# Designing a nanobody against glyoxalase/bleomycin resistance protein/dioxygenase

Target, glyoxalase/bleomycin resistance protein/dioxygenase: MNPLHHHDKLQTDIYESLHVIRMPPFHLAFPVHDLEAARRFYSDLLGCPTGRESDQWIDFNLYGHQIVAHVAPRSEKSSTHHVDGEDVPVPHFGLILEWGDWEKLARKLEDAECRFLIKPGIRFKGQAGEQATMFVSDPSGNALEFKAFRSSEDIFAREKP

Starting nanobody, numbered sequentially: EVQLVESGGGVVQPGGSLRLSCAASGFTIGSNPMYWYRQAAGIERELIASIYSSGNTFYVDSVKGRFTISRDNSENTMYLQMNSLRAEDTGLYYCTALVRTSPNPYRGDYEQYWGQGTLVTVSS

In silico complex, binder last:
Amino acid sequence: MNPLHHHDKLQTDIYESLHVIRMPPFHLAFPVHDLEAARRFYSDLLGCPTGRESDQWIDFNLYGHQIVAHVAPRSEKSSTHHVDGEDVPVPHFGLILEWGDWEKLARKLEDAECRFLIKPGIRFKGQAGEQATMFVSDPSGNALEFKAFRSSEDIFAREKP
Amino acid sequence: EVQLVESGGGVVQPGGSLRLSCAASGFTIGSNPMYWYRQAAGIERELIASIYSSGNTFYVDSVKGRFTISRDNSENTMYLQMNSLRAEDTGLYYCTALVRTSPNPYRGDYEQYWGQGTLVTVSS
């Protein structure tokens, strides 16, 4: 038996097992001004299927994660923190996507003329740690960040570019 | 020009009823979230009822079961039916709306407009 072949198969089995069993869905609830505006943004534009619904909330399936829009009265404006020369909204949520999926989503959101808090862009181009990012606002002012790295191994890399 | 004009306030005895109206112009009420707020003397305005574009409603606990928010799209008017009124319901009642300023359904470009208020006094 080739040790390298056996090692690769075991690693593949571990990754497949982790993929199948393990990525427990993330759950997040967030406030919205209007459920139908949320439906247009999350379902029609972002392509998130809906789950259960009520007159005060809607479940959305964001790439296998459950996010829940809860209707709430208009609130105060969100805060920002200054990071890497940009004012980054806090809180924010979103996904790290495969690079090609990020590019397709960026084009879709640009074509829809969404409100970008930070326009789609690539940081550290051509360098270690090259990443794509964008921040978009939903109709209720919630901040979403979508990121991509050239390799999934970069997601938790400890070395900064 | 967007305007909201409240009417229907007045003096009423405890246990009585009033119906407030909020006549809107410059936008279509059925497409926008609308709210009733009240302000007692010396206190910040508080939300009491909401109606959303879907027609779904929300009430704070202190008015739930006694107040009903509704709208008539053909008259472009929102209402607040107030029953079983109490002394603590005394205050200036405002309607407000979040009005879309862009036709783009994916943007959060809203302006909030307020009426001038109508006074409700509940006294024996």
């Amino acid at each position: 038996m080739n040790p390298l072949h056996h090692h690769d198969k075991l690693q593949t089995d571990i990754y497949e097992s982790l993929h199948v069993i393990r990525m427990p869905p993330f759950h997040l609830a967030f406030p919205v001004h209007d459920l139908e505006a949320a439906r247009r943004f999350y379902s029609d534009l972002l392509g998130c299927p809906t789950g259960r619904e009520s007159d005060q909330w809607i479940d959305f399936n964001l790439y296998g994660h459950q996010i829940v829009a809860h209707v709430a009265p208009r609130s105060e404006k969100s805060s920002t923190h200054h990071v890497d020369g940009e004012d980054v909204p806090v809180p924010h949520f979103g996904l790290i996507l495969e690079w090609g999926d990020w590019e397709k989503l960026a084009r879709k959101l640009e074509d829809a003329e969404c409100r970008f808090l930070i326009k789609p862009g690539i940081r550290f181009k051509g360098q270690a740690g090259e990443q794509a990012t964008m921040f978009v606002s939903d109709p209720s002012g919630n901040a979403l960040e979508f990121k991509a790295f050239r390799s999934s191994e970069d997601i938790f890399a400890r070395e900064k570019p | 020009e967007v305007q909201l004009v409240e009417s229907g306030g007045g003096v009423v005895q405890p246990g009585g009823s009033l119906r407030l109206s909020c006549a809107a112009s410059g936008f279509t009420i059925g497409s926008n979230p609308m709210y009733w707020y009240r302000q007692a003397a010396g206190i910040e305005r508080e939300l009491i009822a909401s109606i959303y574009s879907s027609g779904n409603t929300f009430y704070v606990d202190s008015v739930k079961g006694r107040f009903t928010i509704s709208r008539d799209n053909s008259e472009n008017t929102m209402y607040l039916q107030m029953n079983s009124l109490r002394a603590e319901d005394t205050g200036l009642y405002y309607c407000t709306a979040l009005v879309r300023t862009s036709p783009n359904p994916y943007r959060g470009d809203y302006e909030q407009y307020w009426g001038q208020g109508t006074l409700v006094t509940v006294s024996s």

All structures and binding effects here are computed, not measured.

## Step 1

What is the expected affinity change with phenylalanine in place of both Tyr106 and Tyr110 in the binder's CDR3?

Prediction: A large decrease, so the starting design remains the incumbent, the best so far.

Tyr106 rests against the target's helical residues Arg40, Phe41, Leu45 and Ala112, while Tyr110 only grazes the surface. Both mutations keep the ring and remove its hydroxyl, yet the variant cannot be placed reliably on the target. This step cannot separate their effects.

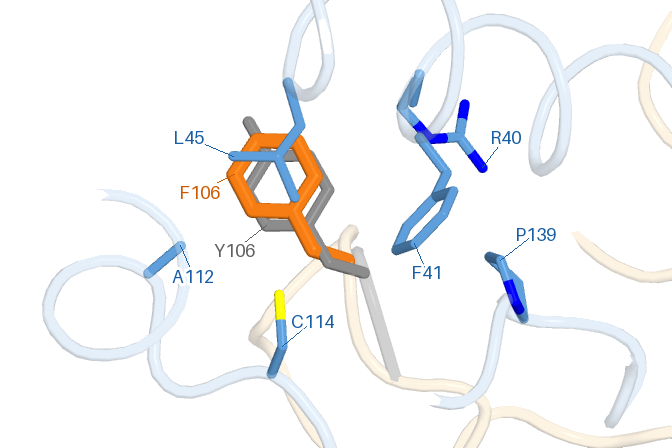
Phenylalanine (orange) in place of binder Tyr106 (gray), with target residues including Arg40, Phe41 and Leu45 in blue. Each close-up shows one of several predicted models, with close polar atoms joined by dashes; only those that persist from model to model count as bonds in the text.

## Step 2

Does binding improve with arginine in place of Tyr35 in CDR1 and isoleucine in place of Leu98 in CDR3?

Prediction: No, it declines sharply.

Binder Leu98 lies against target His33 and Arg74, which binder Tyr35 also brushes. No dependable pose emerges for the variant. A positive charge near Arg74 may be repelled, or isoleucine's earlier branching may fit poorly.

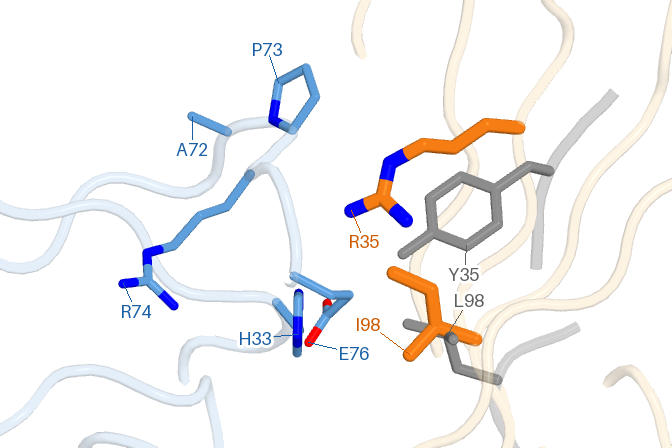
Arginine in place of binder Tyr35 and isoleucine in place of Leu98, near target His33, Pro73 and Arg74.

## Step 3

With only phenylalanine in place of binder Tyr106, does binding go down?

Prediction: Yes, it goes down.

The fit against target Arg40, Phe41, Leu45 and Ala112 gives way to an uncertain pose. The hydroxyl appears to matter, although no modelled hydrogen bond explains why. The loss is milder than in step 1, suggesting that phenylalanine at binder position 110 adds a cost there.

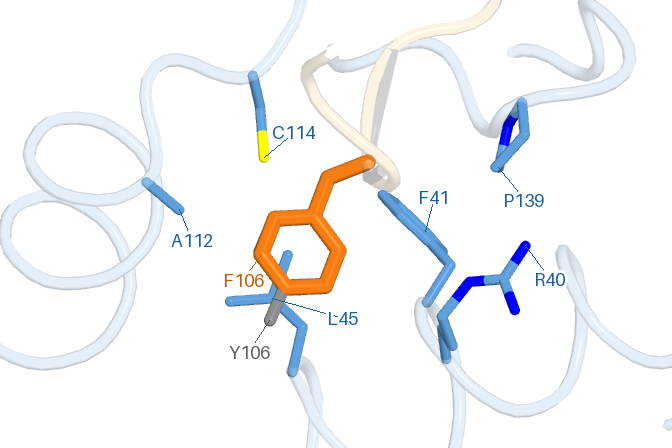
Phenylalanine in place of binder Tyr106, beside target Arg40, Phe41, Leu45 and Ala112.

## Step 4

Are asparagine in place of Tyr52 in CDR2 and alanine in place of Arg107 in CDR3 jointly affinity-enhancing, affinity-reducing or affinity-neutral?

Prediction: Affinity-reducing.

Binder Tyr52 covers target His33 and Val71. Binder Arg107 hydrogen-bonds to the backbone of target Glu113 and lies along Cys114 and Arg115. The shorter replacements probably cannot span these surfaces, but the variant has no trustworthy pose, and neither mutation can be singled out.

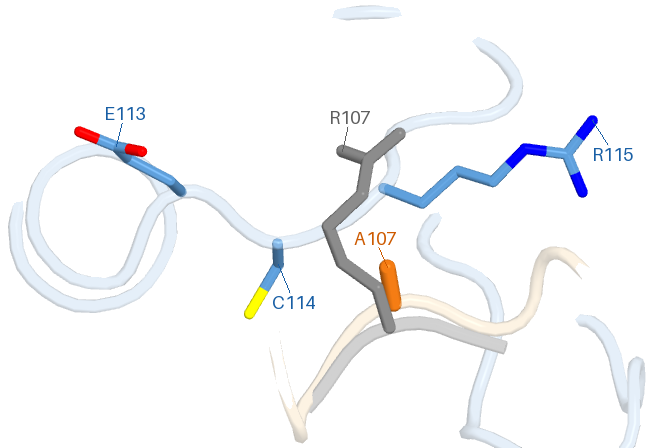
Alanine in place of binder Arg107, near target Glu113, Cys114 and Arg115.

## Step 5

A quick check on alanine in place of binder Tyr106: gain, loss or wash?

Prediction: A large loss.

Alanine removes the ring that meets target Arg40, Phe41, Leu45 and Ala112, and the complex becomes uncertain. Since phenylalanine costs less, the ring probably contributes by covering this largely nonpolar patch, with the hydroxyl adding something further.

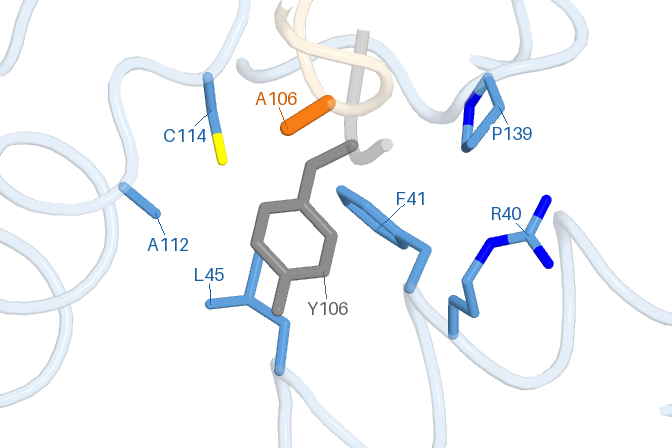
Alanine in place of binder Tyr106, laid onto the earlier pose beside target Arg40, Phe41, Leu45 and Ala112.

## Step 6

What does arginine in place of Ser54 in CDR2 do to the binder's affinity?

Prediction: It raises it greatly, and this variant becomes the incumbent.

Serine has no lasting contact with the target. Arginine reaches target Glu36 and Glu53 to form salt bridges, and hydrogen-bonds to the backbone of the target's own Ser54. A long, positive side chain seems to suit this acidic patch enough to outweigh nearby target Arg39. Elsewhere, binder Tyr35 settles against target Pro73.

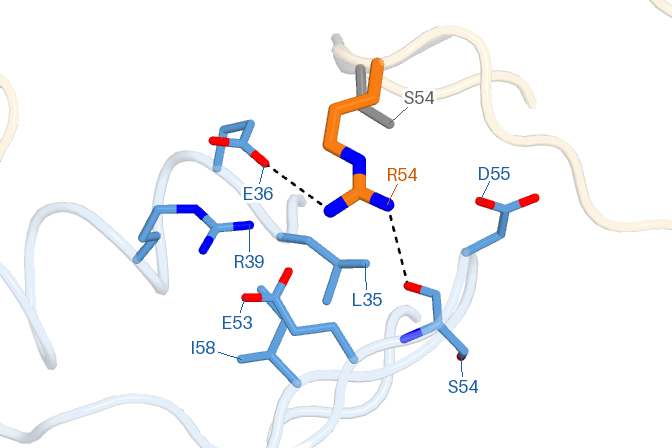
Arginine in place of binder Ser54, among target Glu36, Arg39, Glu53 and Ser54.

## Step 7

What affinity change is expected with asparagine in place of binder Pro33, phenylalanine in place of Tyr52 and serine in place of Arg54?

Prediction: A large decrease.

Position 33, in CDR1, stays marginal. Phe52 keeps target Val71 but loses His33, and binder Asn56 stops packing against target Asp55. Serine gives up the salt bridges to target Glu36 and Glu53. Step 6 makes that reversal the likeliest cause, though the other mutations may contribute.

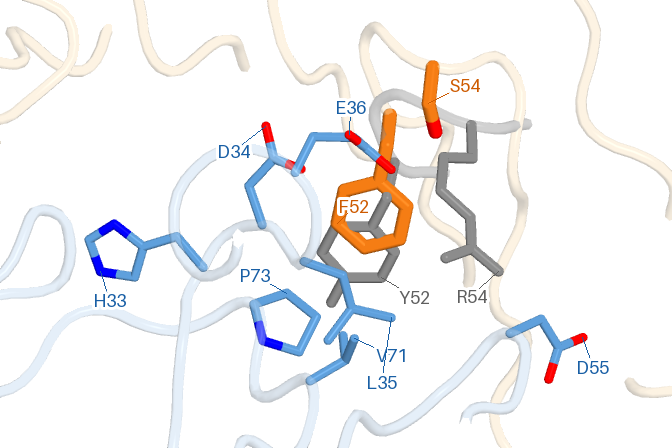
Serine in place of binder Arg54 and phenylalanine in place of Tyr52, near target His33, Glu36 and Val71.

## Step 8

Compared with the incumbent, does arginine in place of binder Tyr110 improve binding?

Prediction: No, binding declines steeply.

Both side chains lie against target His33, so the contacts do not explain the result. One possibility is that another positive charge is unwelcome near target Arg74.

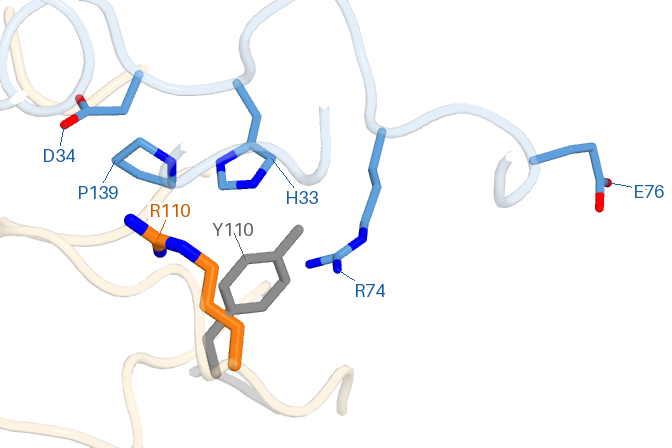
Arginine in place of binder Tyr110, near target His33, Asp34 and Arg74.

## Step 9

Does binding fall with isoleucine in place of binder Tyr35, serine in place of Arg54 and tryptophan in place of Gly108?

Prediction: Yes, it falls a long way.

In the incumbent, Tyr35 meets target Pro73, Arg54 pairs with target glutamates, and Gly108 in CDR3 skims target Pro139. The variant finds no convincing pose. Losing Arg54 could be enough to explain the fall, so little follows about the other mutations.

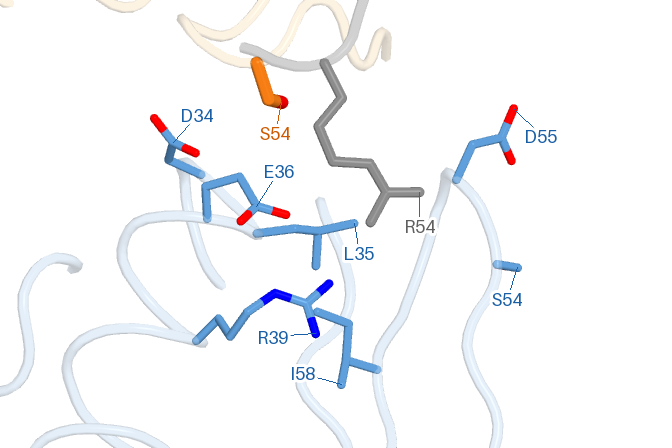
Serine in place of binder Arg54, near target Leu35, Glu36 and Arg39.

## Step 10

How would you categorise histidine in place of Thr57 in CDR2: affinity-enhancing, affinity-reducing or affinity-neutral?

Prediction: Affinity-neutral, and the mutation is not carried forward.

Threonine hardly meets target Gln56, whereas histidine hydrogen-bonds to it through the binder's backbone. That bond does not use the new side chain and apparently brings little net benefit.

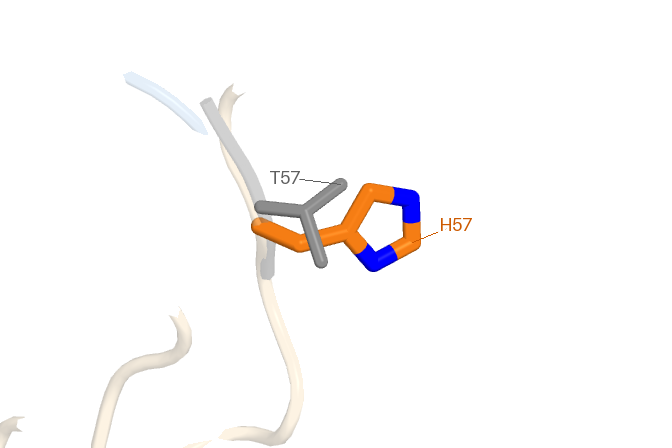
Histidine in place of binder Thr57, with no target residue close enough to draw.

## Step 11

Glutamate in place of binder Pro33, isoleucine in place of Asn56 and methionine in place of Tyr110: gain, loss or wash?

Prediction: A gain, and all three mutations enter the incumbent.

Where proline offers little contact, Glu33 forms a salt bridge with target Arg74. Ile56 in CDR2 trades a hydrogen bond to the backbone of target Asp55 for packing against Gln56 and Val71. Met110 leaves target His33 and only grazes Arg74.

Binder Tyr52 gains target Pro73 and a hydrogen bond to the Arg74 backbone, and binder Arg54 gains target Leu35. Binder Tyr35 and Leu47 release Pro73, and binder Ser53 loses its bond to target Asp34. Charge pairing and nonpolar packing plausibly outweigh these losses, but the credit belongs to the set.

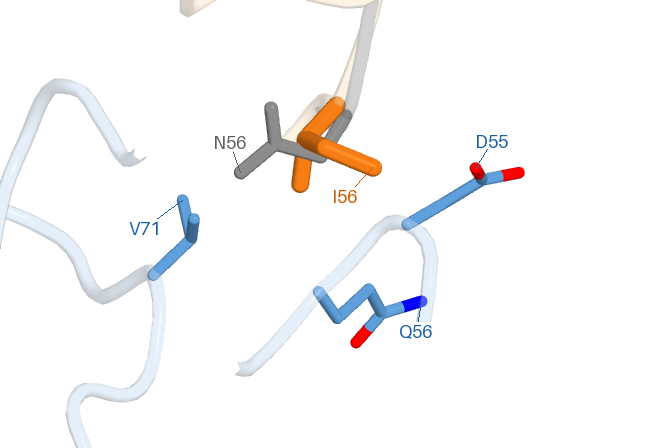
Isoleucine in place of binder Asn56, with the old binder laid onto the new pose, near target Asp55, Gln56 and Val71.

## Step 12

What does glycine in place of Ser53 in CDR2 do to affinity?

Prediction: It lowers it greatly.

Serine only brushes target His33, Asp34 and Leu35, and glycine makes no steady contact. The neighbours suffer, however: binder Tyr52 loses target His33 and its bond to Arg74, while binder Arg54 loses target Leu35. Glycine's flexibility may unsettle the loop that positions them.

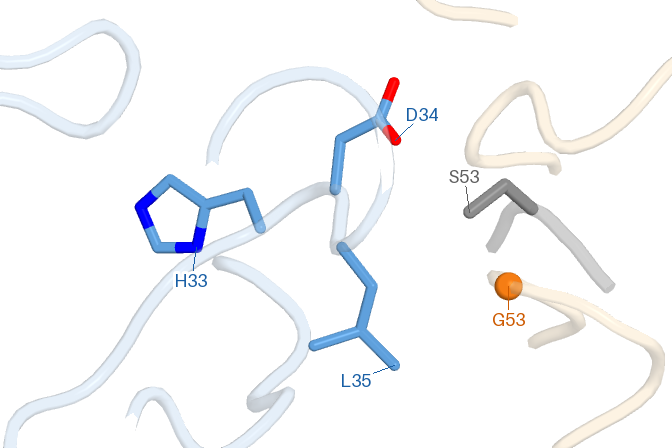
Glycine in place of binder Ser53, near target His33, Asp34 and Leu35.

## Step 13

What is the expected affinity change with methionine in place of binder Tyr52 and isoleucine in place of Gly108?

Prediction: A decrease.

Met52 keeps tyrosine's packing and adds target Ala72, while binder Tyr35 takes over the bond to the target's Arg74 backbone. Ile108 presses against target Pro139, which glycine only skims. However, binder Ile56 loses target Val71, and binder Arg107 loses its bond to target Glu113. Bulk at 108 may displace its neighbour, or position 52 may prefer a ring.

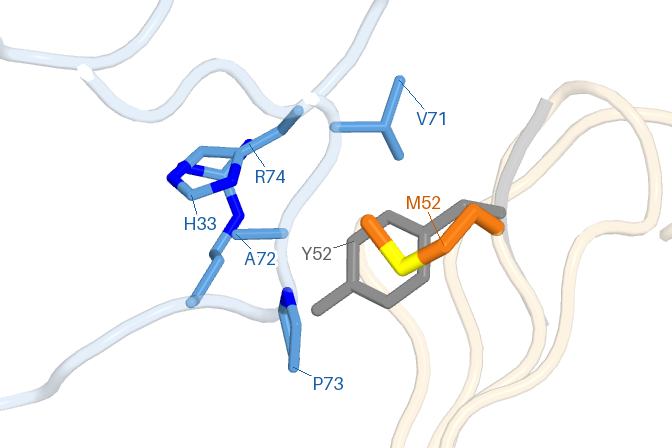
Methionine in place of binder Tyr52, beside target His33, Val71, Ala72 and Pro73.

## Step 14

Does binding improve with lysine in place of binder Arg54, methionine in place of Phe58 and isoleucine in place of Arg107?

Prediction: No, it declines heavily.

The variant has no reliable pose, and each mutation disturbs an existing contact. Lysine keeps the charge that pairs with target Glu36 but offers fewer hydrogen-bond donors. Methionine removes a CDR2 ring from target Val71, Ala72 and Pro73. Isoleucine's side chain cannot bond to the target's Glu113 backbone. Any of these could be responsible.

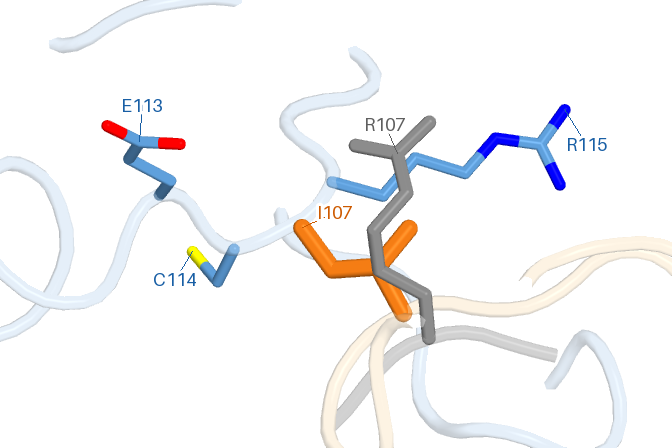
Isoleucine in place of binder Arg107, near target Glu113, Cys114 and Arg115.

## Step 15

With asparagine in place of binder Ile56, does binding go down?

Prediction: Yes, by a large margin.

Isoleucine sits against target Gln56 and Val71, which asparagine scarcely reaches. Binder Ser53 regains its bond to target Asp34, but binder Phe58 loses target Val71 and Ala72, and binder Tyr52 loses its bond to target Arg74. This reversal isolates part of step 11: in this background, Ile56 probably supports the surrounding nonpolar packing.

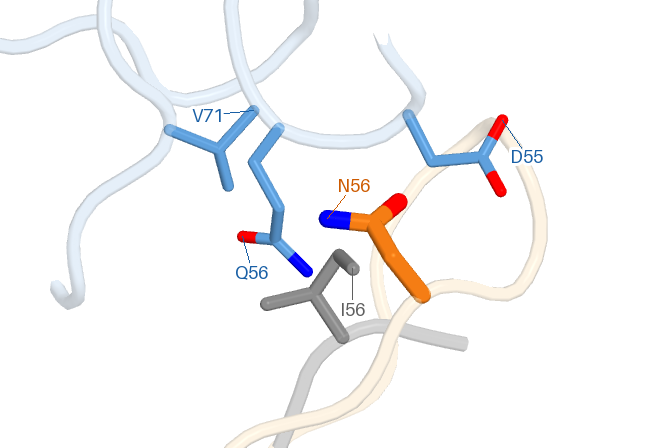
Asparagine in place of binder Ile56, near target Asp55, Gln56 and Val71.

## Step 16

Are tyrosine in place of binder Ser53 and glutamine in place of Arg107 together affinity-enhancing, affinity-reducing or affinity-neutral?

Prediction: Strongly affinity-reducing.

Tyr53 spreads over target Asp34, Leu35, Glu36 and Val71. Gln107 keeps the bond to target Glu113 but leaves Arg115. New salt bridges join binder Arg54 to target Asp55 and binder Asp109 to target Arg115. Yet binder Tyr52 and Arg54 lose the same contacts as in step 12, so crowding in CDR2, lost packing at 107, or both may outweigh the additions.

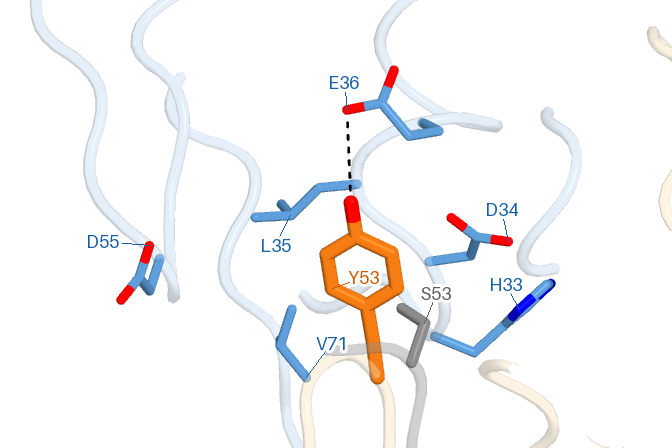
Tyrosine in place of binder Ser53, beside target Asp34, Leu35, Glu36 and Val71.

## Step 17

Is phenylalanine in place of binder Tyr52, with tyrosine in place of Leu98, a gain, a loss or a wash?

Prediction: A gain, and both mutations are kept.

Phe52 retains target His33, Val71 and Pro73 and adds Ala72. Lacking a hydroxyl, it loses the bond to the target's Arg74 backbone, but binder Tyr35 supplies one and returns to Pro73. Tyr98 lies against Arg74 as leucine does, perhaps offering a broader face, while binder Ile56 loses target Val71. Neither mutation is tested alone, so their shares are unknown.

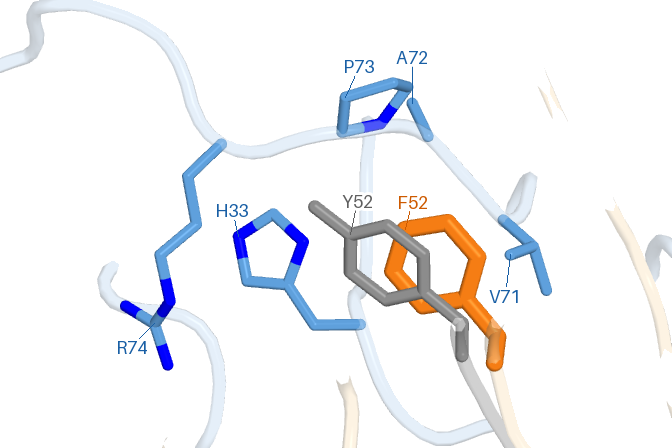
Phenylalanine in place of binder Tyr52, beside target His33, Val71, Ala72, Pro73 and Arg74.

## What the target wants

The step 17 design is the overall best, with a confidently modelled interface and predicted binding far better than the start's. It carries Glu33, Phe52, Arg54, Ile56, Tyr98 and Met110.

Final sequence: EVQLVESGGGVVQPGGSLRLSCAASGFTIGSNEMYWYRQAAGIERELIASIFSRGITFYVDSVKGRFTISRDNSENTMYLQMNSLRAEDTGLYYCTAYVRTSPNPYRGDMEQYWGQGTLVTVSS

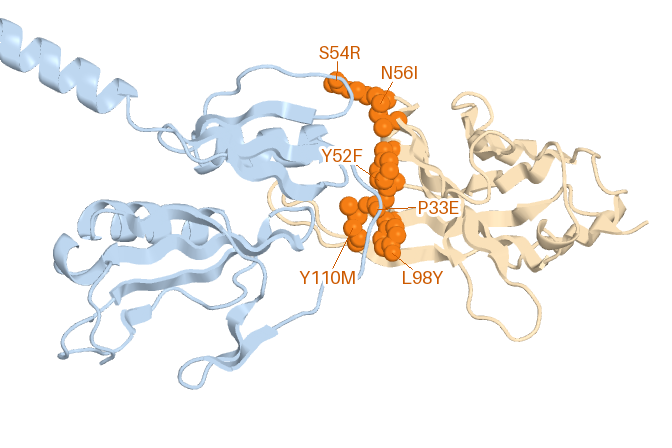
The final complex, with the target pale blue, the binder pale orange and side chains that differ from the start as orange spheres.

The predictions most clearly favor three binder side chains, each supported by a single mutation: arginine at 54 to reach target Glu36, nonpolar isoleucine at 56 beside target Gln56, and tyrosine at 106, with both ring and hydroxyl, on the helical patch around target Phe41.

With less certainty, because these positions change only in groups, they favor aromatic rings at binder positions 52 and 58 over target Val71 to Pro73, and binder Glu33, Tyr35 and Tyr98 around target Arg74. Binder Arg107 and the untested Asn104 supply hydrogen bonds to the target's backbone around Glu113.

The predictions disfavor glycine at binder position 53, arginine at 110, and a return to serine at 54 or asparagine at 56. Bulk at 53 or 108 is also suspect, since the added contacts seem to come at the expense of the neighbours that carry the interface.